# Shaping an antibody interface against a DUF2442 protein

The starting design was an antibody Fv, with a heavy chain (HC) and a light chain (LC), modelled against a DUF2442 domain-containing protein from Mucilaginibacter. Every structure and outcome here was computed, and none came from a binding measurement.

Target: MESETPSFRFALEYAGESVNCEVVMKSACYDILFDDRWMASIEHTDDFTWIQASGVILPESIIDEIGLRVESEYK

Starting design: VH: QVQLVQSGSELKKPGASVKVSCKASGYTFTEYAINWVRQAPGQGLEWMGWINTRYGKPTYAQGFTGRFVFSLDTSVSTAYLQISSLKAEDTAVYYCARLDNYQDSYGSFAMVMLVWGQGTTVTVSS VL: DIQMTQSPSTLSASVGDRVTITCRASQSISSDLAWYQQKPGKAPKLLIYKASTLQSGVPSRFSGSGSGTEFTLTISSLQPDDFATYYCQQDKPSRFTFGQGTKLEIK

Backbone model:
């Protein structure tokens, strides 16, 4: 648990279920947790795309949805 | 079905390089990361890291950030482990394993290694 | 990284015995723990995930329990086929860590 790290949560449809997606900002990536379970990390590229760096390979639509929420949350 | 088939055993001298292959079949290769796991003779399992097969981005465990390189050829659904500047202590069986995302009966997720390659023995001796 | 410590390192038991293998994590991993069985010359085989969920095809004499930092694998009635080395593995902090293994020898 990282008490000083910015984070936010939102509901997300994954694998036919609604999960609580938590996004935790790190120095070089964002950690993605579903229902408090770490799944993956994602990174923002210079050309406004989001890529997955590590973890379970998520569908691209899920990565894009999370990326848009990061952009909305942190401008 | 789902299968990982590794290249054959290697006998090498110190200072040489080796490239172990892990060919996947029975599933879409770019949908599951590939782990690499080492087991020295008479020793336990040691996770070396994994590679994201969609973007080709490796993550290395601590202690494997130098002479060990994970790579892919997605056109033939194959992951590779390259070890350079081989040392005697690199003598081990090297496994690849697919990263699976399981759901338990309560809807919680777990990352597991269900499907493993048969292992590749690399022996480094003078 | 989270260290996983198994005990005992070697366990000798007779067919029919109830045996328990323990795995301890250096910090809480909730229930994010798997157990693997490995026989000589073979790749590891997943037995249990999420501390207590039995993988499909694994005999019901195997069970797992625990959460936080202490976990157990239990074989309720040991069979000759259970001679193997058993590994716990955690997946909580986005990196895998194995225990050092427990070799189960059948008398």
């Amino acid at each position: 648990m990282e008490s000083e790290t910015p984070s936010f949560r939102f509901a997300l449809e994954y694998a036919g279920e609604s999960v609580n997606c938590e996004v935790v900002m790190k120095s070089a990536c964002y950690d993605i947790l579903f229902d408090d379970r770490w799944m993956a990390s994602i990174e923002h590229t210079d050309d406004f795309t989001w890529i997955q760096a590590s973890g379970v390979i998520l569908p691209e639509s899920i990565i894009d949805e999370i990326g848009l929420r990061v952009e909305s949350e942190y401008k | 079905q789902v299968q990982l088939v590794q290249s054959g055993s290697e006998l090498k001298k110190p200072g040489a390089s080796v490239k172990v292959s892990c060919k996947a079949s029975g599933y879409t290769f770019t949908e599951y990361a590939i782990n690499w796991v080492r087991q020295a003779p008479g020793q336990g399992l040691e996770w070396m890291g994994w590679i994201n097969t969609r973007y080709g981005k490796p993550t290395y465990a601590q202690g494997f950030t130098g002479r060990f390189v994970f790579s892919l050829d997605t056109s033939v659904s194959t992951a590779y482990l390259q070890i350079s500047s081989l040392k005697a202590e690199d003598t081990a069986v090297y496994y690849c394993a697919r990263l699976d995302n399981y759901q338990d009966s309560y809807g919680s997720f777990a990352m597991v290694m269900l499907v493993w390659g048969q292992g590749t023995t690399v022996t480094v001796s003078s | 990284d989270i260290q996983m410590t198994q005990s005992p390192s070697t366990l000798s038991a007779s067919v029919g015995d109830r045996v328990t293998i323990t795995c301890r994590a250096s910090q809480s991993i909730s229930s994010d723990l798997a157990w693997y069985q490995q026989k000589p010359g073979k790749a590891p085989k997943l037995l249990i995930y999420k501390a207590s969920t039995l993988q499909s095809g694994v005999p019901s004499r195997f069970s797992g329990s625990g959460s936080g930092t202490e976990f157990t694998l239990t074989i309720s009635s040991l069979q000759p086929d259970d001679f193997a080395t058993y590994y716990c593995q955690q997946d909580k902090p986005s990196r895998f860590t194995f225990g050092q293994g427990t070799k189960l020898e059948i008398k």

Positions are numbered sequentially along each chain. Binder residues carry HC or LC, and unmarked residues are the target's.

The heavy chain made most of the contact. Its CDR-H2 lay along the target from I51 to E60, while CDR-H3 covered Y14, V19, F34, M39 and V56. The light chain gathered around R37 and W38. Each trial was compared with the reference, the best design up to that point.

## Trial 1: HC 108 and LC 94

We begin with S to R at HC position 108 and S to E at LC position 94. The HC serine had no steady contact, and the LC serine rested on W38.

Predicted binding was stronger, and both substitutions entered the reference. HC R108 found no lasting partner, while LC E94 kept W38 but sat near the like-charged D31. These contacts did not explain the gain.

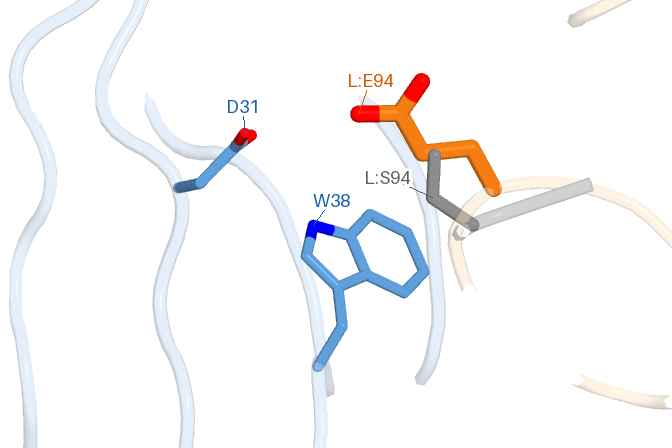
S to E at LC position 94 beside D31 and W38, with the old side chain gray, the new one orange and target residues blue. Throughout, dashed lines are the polar contacts of just the one model drawn; a bond that most other predictions lack is treated as absent in the text.

## Trial 2: LC 92

Next came K to Y at position 92 in CDR-L3, where the lysine only grazed R37.

This was computed to be favorable and was carried forward. The tyrosine lightly touched D36 and R37, and LC E94 gained a salt bridge with K26. Removing a positive charge beside R37 may have helped.

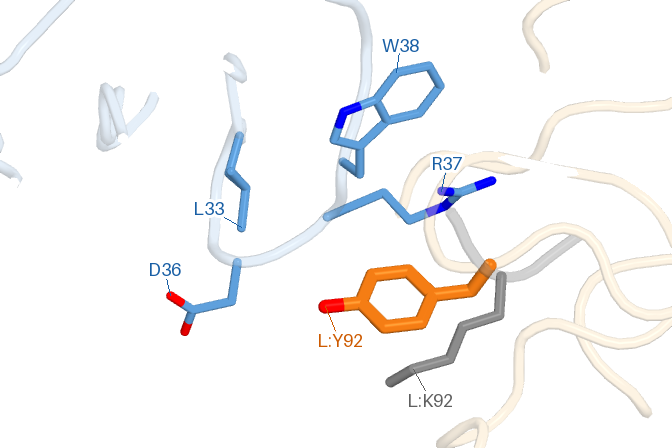
K to Y at LC position 92, with L33, D36, R37 and W38.

## Trial 3: HC 53 and LC 32

T to R at HC position 53 came with D to V at LC position 32. The threonine brushed I57, and the aspartate lay against R37 in a salt bridge.

The pair was predicted to destabilize the complex greatly and was dropped. No reliable pose emerged. Valine cannot form that salt bridge, and arginine may have crowded CDR-H2, but their effects could not be separated.

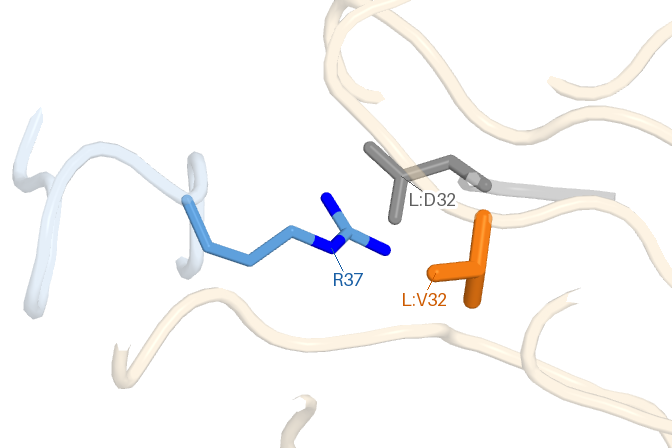
D to V at LC position 32 near R37, laid onto the earlier design's pose.

## Trial 4: HC 103

The substitution was Q to N at position 103, a CDR-H3 site without a persistent target contact.

Predicted binding was weaker, so glutamine stayed. The asparagine skimmed E17, and HC N101 lost its hydrogen bond to Y14, although HC R54 gained packing on I57 and HC F109 on R37. The shorter side chain may have shifted the loop.

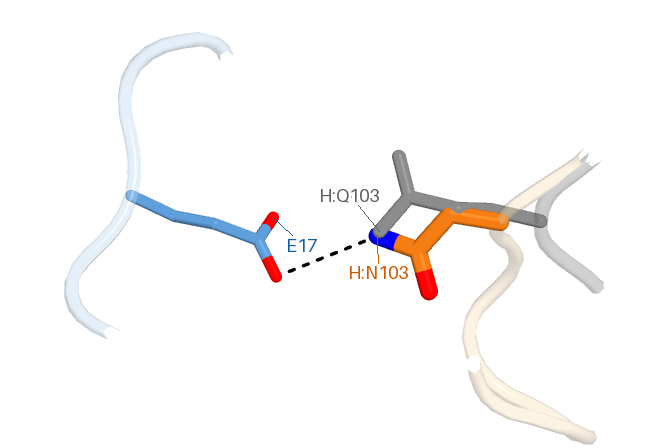
Q to N at HC position 103, with E17.

## Trial 5: HC 57 and HC 111

Here we had K to I at HC position 57 and M to E at HC position 111. The lysine paired with E43 and leaned on A53; the methionine packed against W38 and V56.

The result was computed to be strongly unfavorable, and neither was kept. HC I57 held A53 but lost E43. HC E111 kept V56 and gained a salt bridge with R37, but left W38. The hydrogen bonds from HC W50 and HC T59 to S54 also disappeared. A new salt bridge apparently could not repay these losses, particularly with a charge placed in nonpolar surroundings.

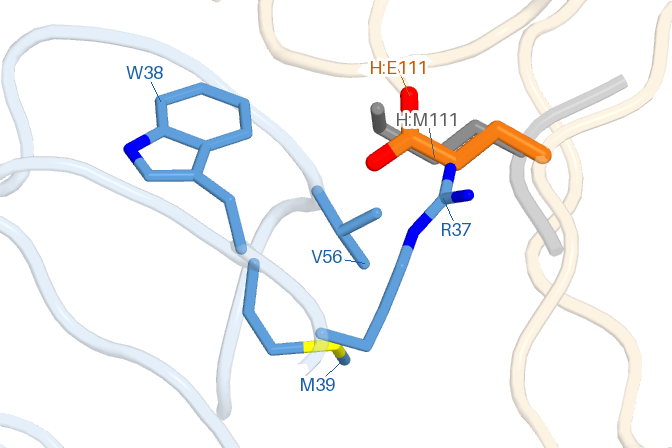
M to E at HC position 111, among R37, W38, M39 and V56.

## Trial 6: HC 31 and LC 94

E to D at HC position 31 accompanied E to S at LC position 94. The HC glutamate just reached I57. The LC glutamate touched W38 and bridged to K26, with D31 close by.

Predicted binding was essentially unchanged, and the reference stood. HC D31 still grazed I57, and LC S94 kept only W38. Perhaps the attraction to K26 and repulsion from D31 had roughly cancelled.

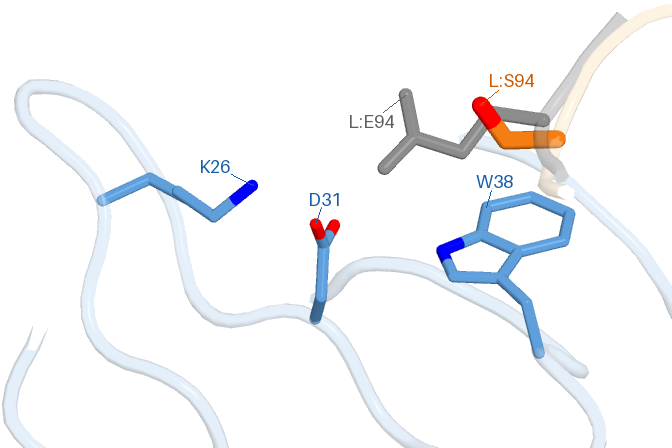
E to S at LC position 94, with K26, D31 and W38.

## Trial 7: HC 55 and HC 109

This trial combined Y to F at HC position 55 with F to Y at HC position 109. The tyrosine packed on I51 and Q52 and hydrogen-bonded to E60. The phenylalanine nestled among Y14, V19, F34 and M39, its backbone bonding to R37.

Together they were predicted to destabilize the complex and were discarded. HC F55 lost the E60 bond, and HC Y109 lost V19 and F34. A hydroxyl had probably been removed where it had a partner and added where the surface was too nonpolar.

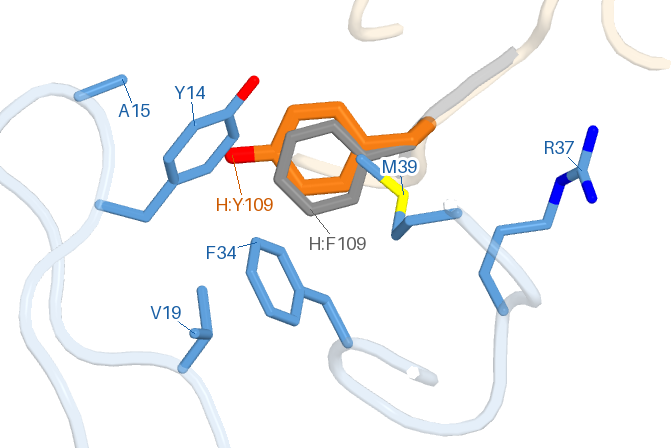
F to Y at HC position 109, with Y14, A15, V19, F34, R37 and M39.

## Trial 8: HC 101 and LC 32

We turn to N to Y at HC position 101 and D to E at LC position 32. The asparagine hydrogen-bonded to Y14 and touched V56, while the aspartate engaged R37.

Predicted binding was much weaker, and the reference remained. LC E32 preserved the R37 contacts, but HC Y101 kept only V56, and the hydrogen bonds to S54 vanished. The large ring may have fitted poorly, though the longer acid could also have contributed.

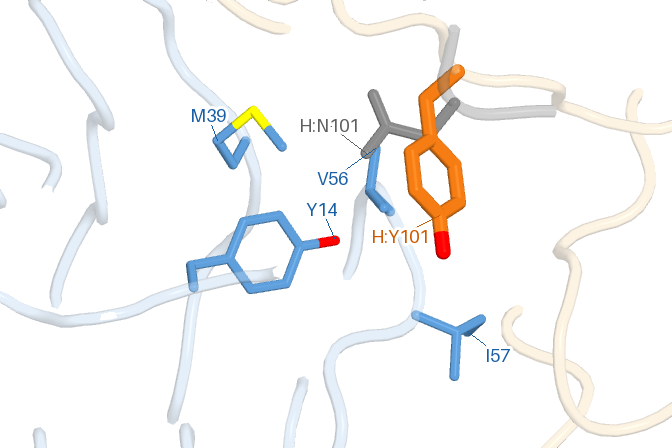
N to Y at HC position 101, with Y14, M39, V56 and I57.

## Trial 9: HC 31 and HC 33

Both substitutions fell in CDR-H1: E to F at position 31 and A to F at position 33. The glutamate skimmed I57, and the alanine packed against it.

They were computed to be highly unfavorable and went no further. The model found no trustworthy pose. A ring replacing a closely packed methyl group may simply have had no room.

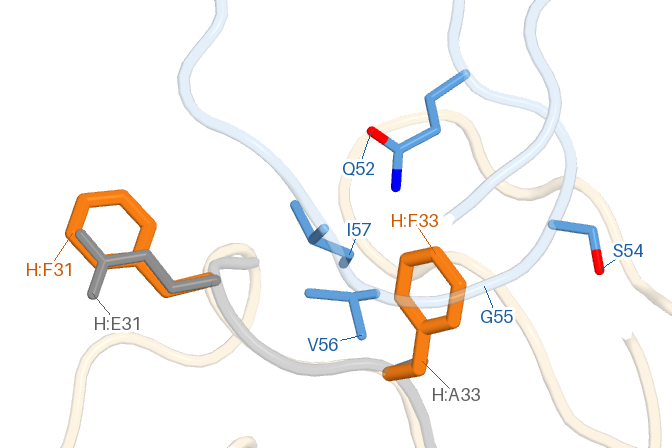
E to F at HC position 31 and A to F at HC position 33, laid onto the earlier pose beside Q52 and S54 through I57.

## Trial 10: HC 109 and LC 92

F to M at HC position 109 was paired with Y to H at LC position 92. The phenylalanine occupied the patch around Y14 and F34, and the tyrosine brushed D36 and R37.

Predicted binding weakened, so both were left behind. HC M109 kept Y14, F34 and M39 but missed V19. LC H92 made a backbone hydrogen bond to R37, while LC D32 lost its packing there and LC E94 its salt bridge. Methionine plausibly filled the patch less completely than a ring.

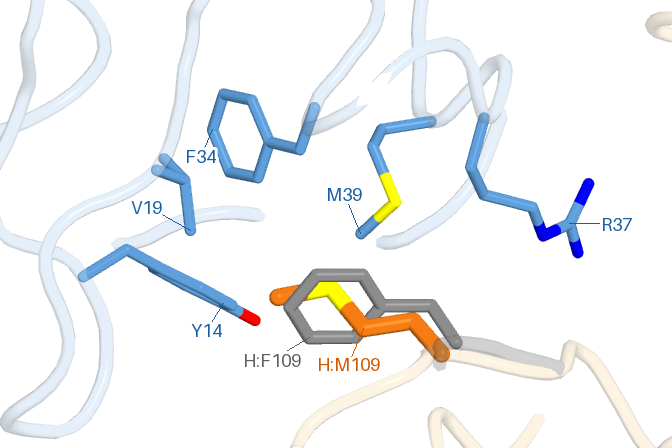
F to M at HC position 109, with Y14, V19, F34, R37 and M39.

## Trial 11: HC 32 and HC 57

Then came Y to M at HC position 32, where tyrosine grazed I57, and K to L at HC position 57, where lysine met E43 and A53.

These were computed to be unfavorable and were not retained. HC M32 still grazed I57 and HC L57 kept A53, but the salt bridges to E43 and, from LC E94, to K26 were gone. As in trial 5, losing the lysine's charge was a likely cost, though never tested alone.

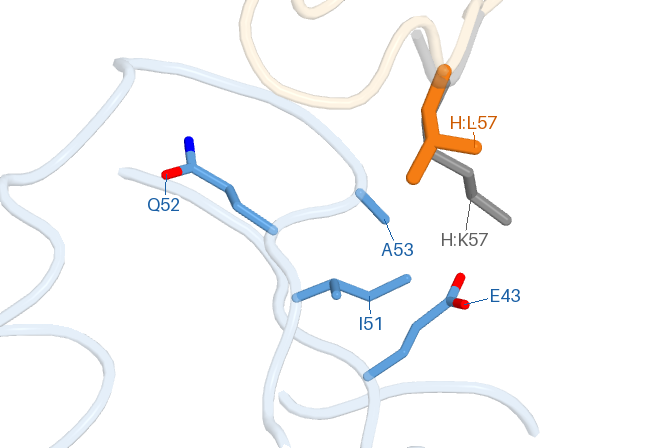
K to L at HC position 57, with E43, I51, Q52 and A53.

## Trial 12: HC 53

The substitution was T to P at position 53, whose threonine lay at the edge of I57.

It was predicted to destabilize the complex, and threonine stayed. Proline touched I57 just as lightly, but the hydrogen bonds to S54 and the K26 salt bridge were lost. Its constrained backbone may have distorted CDR-H2.

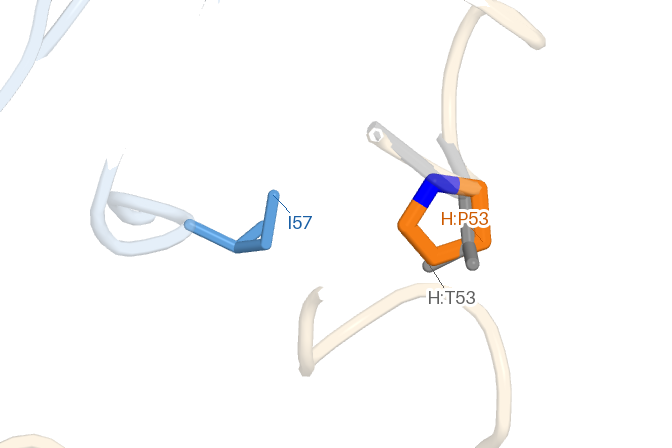
T to P at HC position 53, beside I57.

## Trial 13: HC 54 and HC 101

R to L at HC position 54 came with N to L at HC position 101. The arginine hydrogen-bonded to the L58 backbone and rested on E60; the asparagine bonded to Y14 and touched V56.

Predicted binding was stronger, and the pair joined the reference. HC L54 packed on I57 and E60, and HC L101 on Y14, M39 and V56. Broader nonpolar contact probably outweighed the lost hydrogen bonds, although neither leucine could be credited alone.

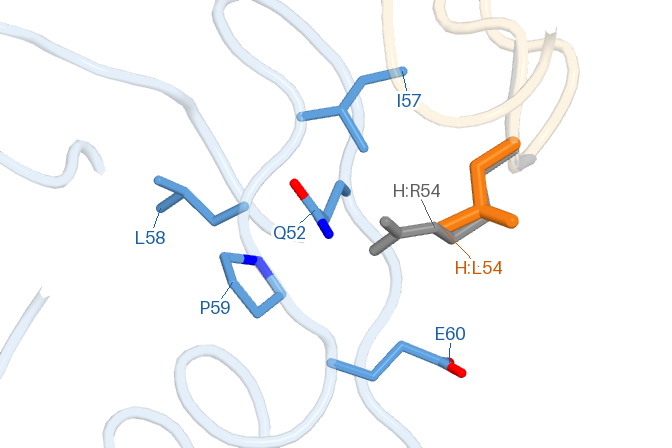
R to L at HC position 54, with Q52, I57, L58, P59 and E60.

## Trial 14: HC 103 and LC 95

Q to N at HC position 103 returned, alongside R to L at LC position 95. The glutamine now brushed E17, and the arginine had no stable target contact.

The combination was computed to be very unfavorable and was set aside. Neither new residue held a target contact, leaving so large a loss unexplained. The old residues may have supported their loops.

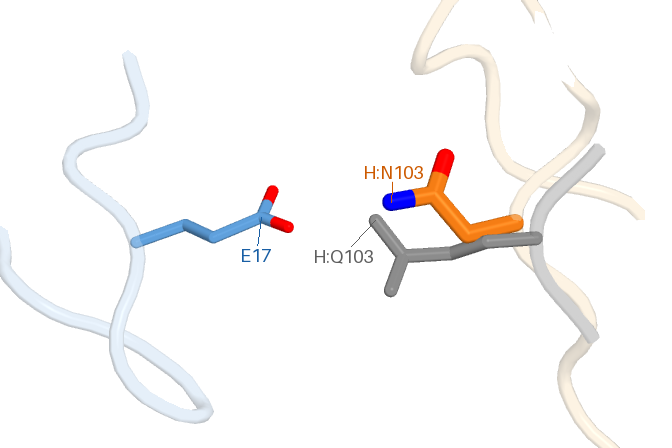
Q to N at HC position 103, near E17.

## Trial 15: HC 33 and HC 109

A to S at HC position 33 accompanied F to I at HC position 109. The alanine now lightly touched G55 and I57, and the phenylalanine covered Y14, V19, F34 and M39.

Predicted binding was far weaker, and the reference was kept. No dependable pose was found. Branched isoleucine may have fitted the patch badly, or serine may have been too polar beside I57.

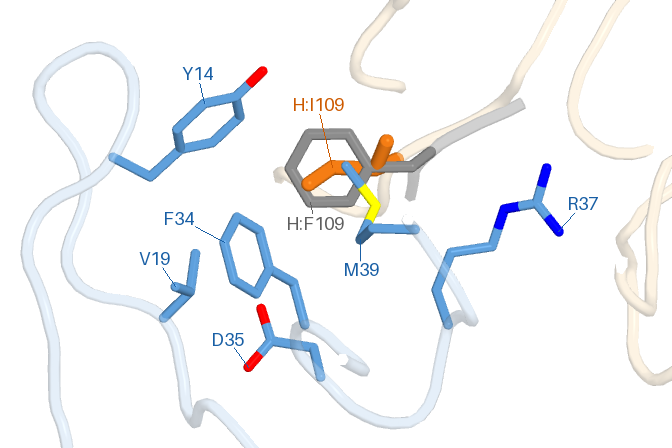
F to I at HC position 109, with Y14, V19, F34, D35, R37 and M39.

## What this target wants

The best design came from trial 13. It carried HC L54, HC L101, HC R108, LC Y92 and LC E94, and its predicted binding was far stronger than the start's, with a confidently modelled interface.

Final design: VH: QVQLVQSGSELKKPGASVKVSCKASGYTFTEYAINWVRQAPGQGLEWMGWINTLYGKPTYAQGFTGRFVFSLDTSVSTAYLQISSLKAEDTAVYYCARLDLYQDSYGRFAMVMLVWGQGTTVTVSS VL: DIQMTQSPSTLSASVGDRVTITCRASQSISSDLAWYQQKPGKAPKLLIYKASTLQSGVPSRFSGSGSGTEFTLTISSLQPDDFATYYCQQDYPERFTFGQGTKLEIK

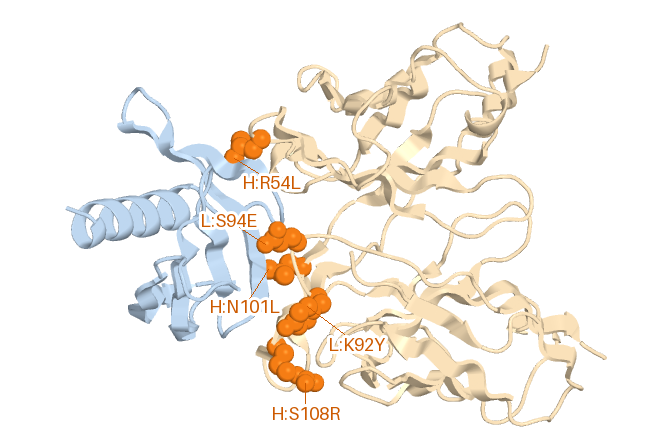
The whole final complex, with the target pale blue, the binder pale orange and side chains differing from the start as orange spheres.

The predictions favored a nonpolar core: HC F109 against Y14, V19, F34 and M39, with HC L99, HC L101 and HC M111 around V56 and HC L54 on I57. Polar groups suited sites with a partner: HC K57 with E43, HC Y55 with E60, HC W50 and HC T59 with S54, and LC D91 with R37. Beside R37, tyrosine at LC 92 was preferred to lysine.

They argued against proline at HC 53 and asparagine at HC 103. From paired substitutions, and so less certainly, they also discouraged replacing HC F109, HC A33 or LC D32, removing the charge at HC 57, adding one at HC 111, or putting tyrosine at HC 101.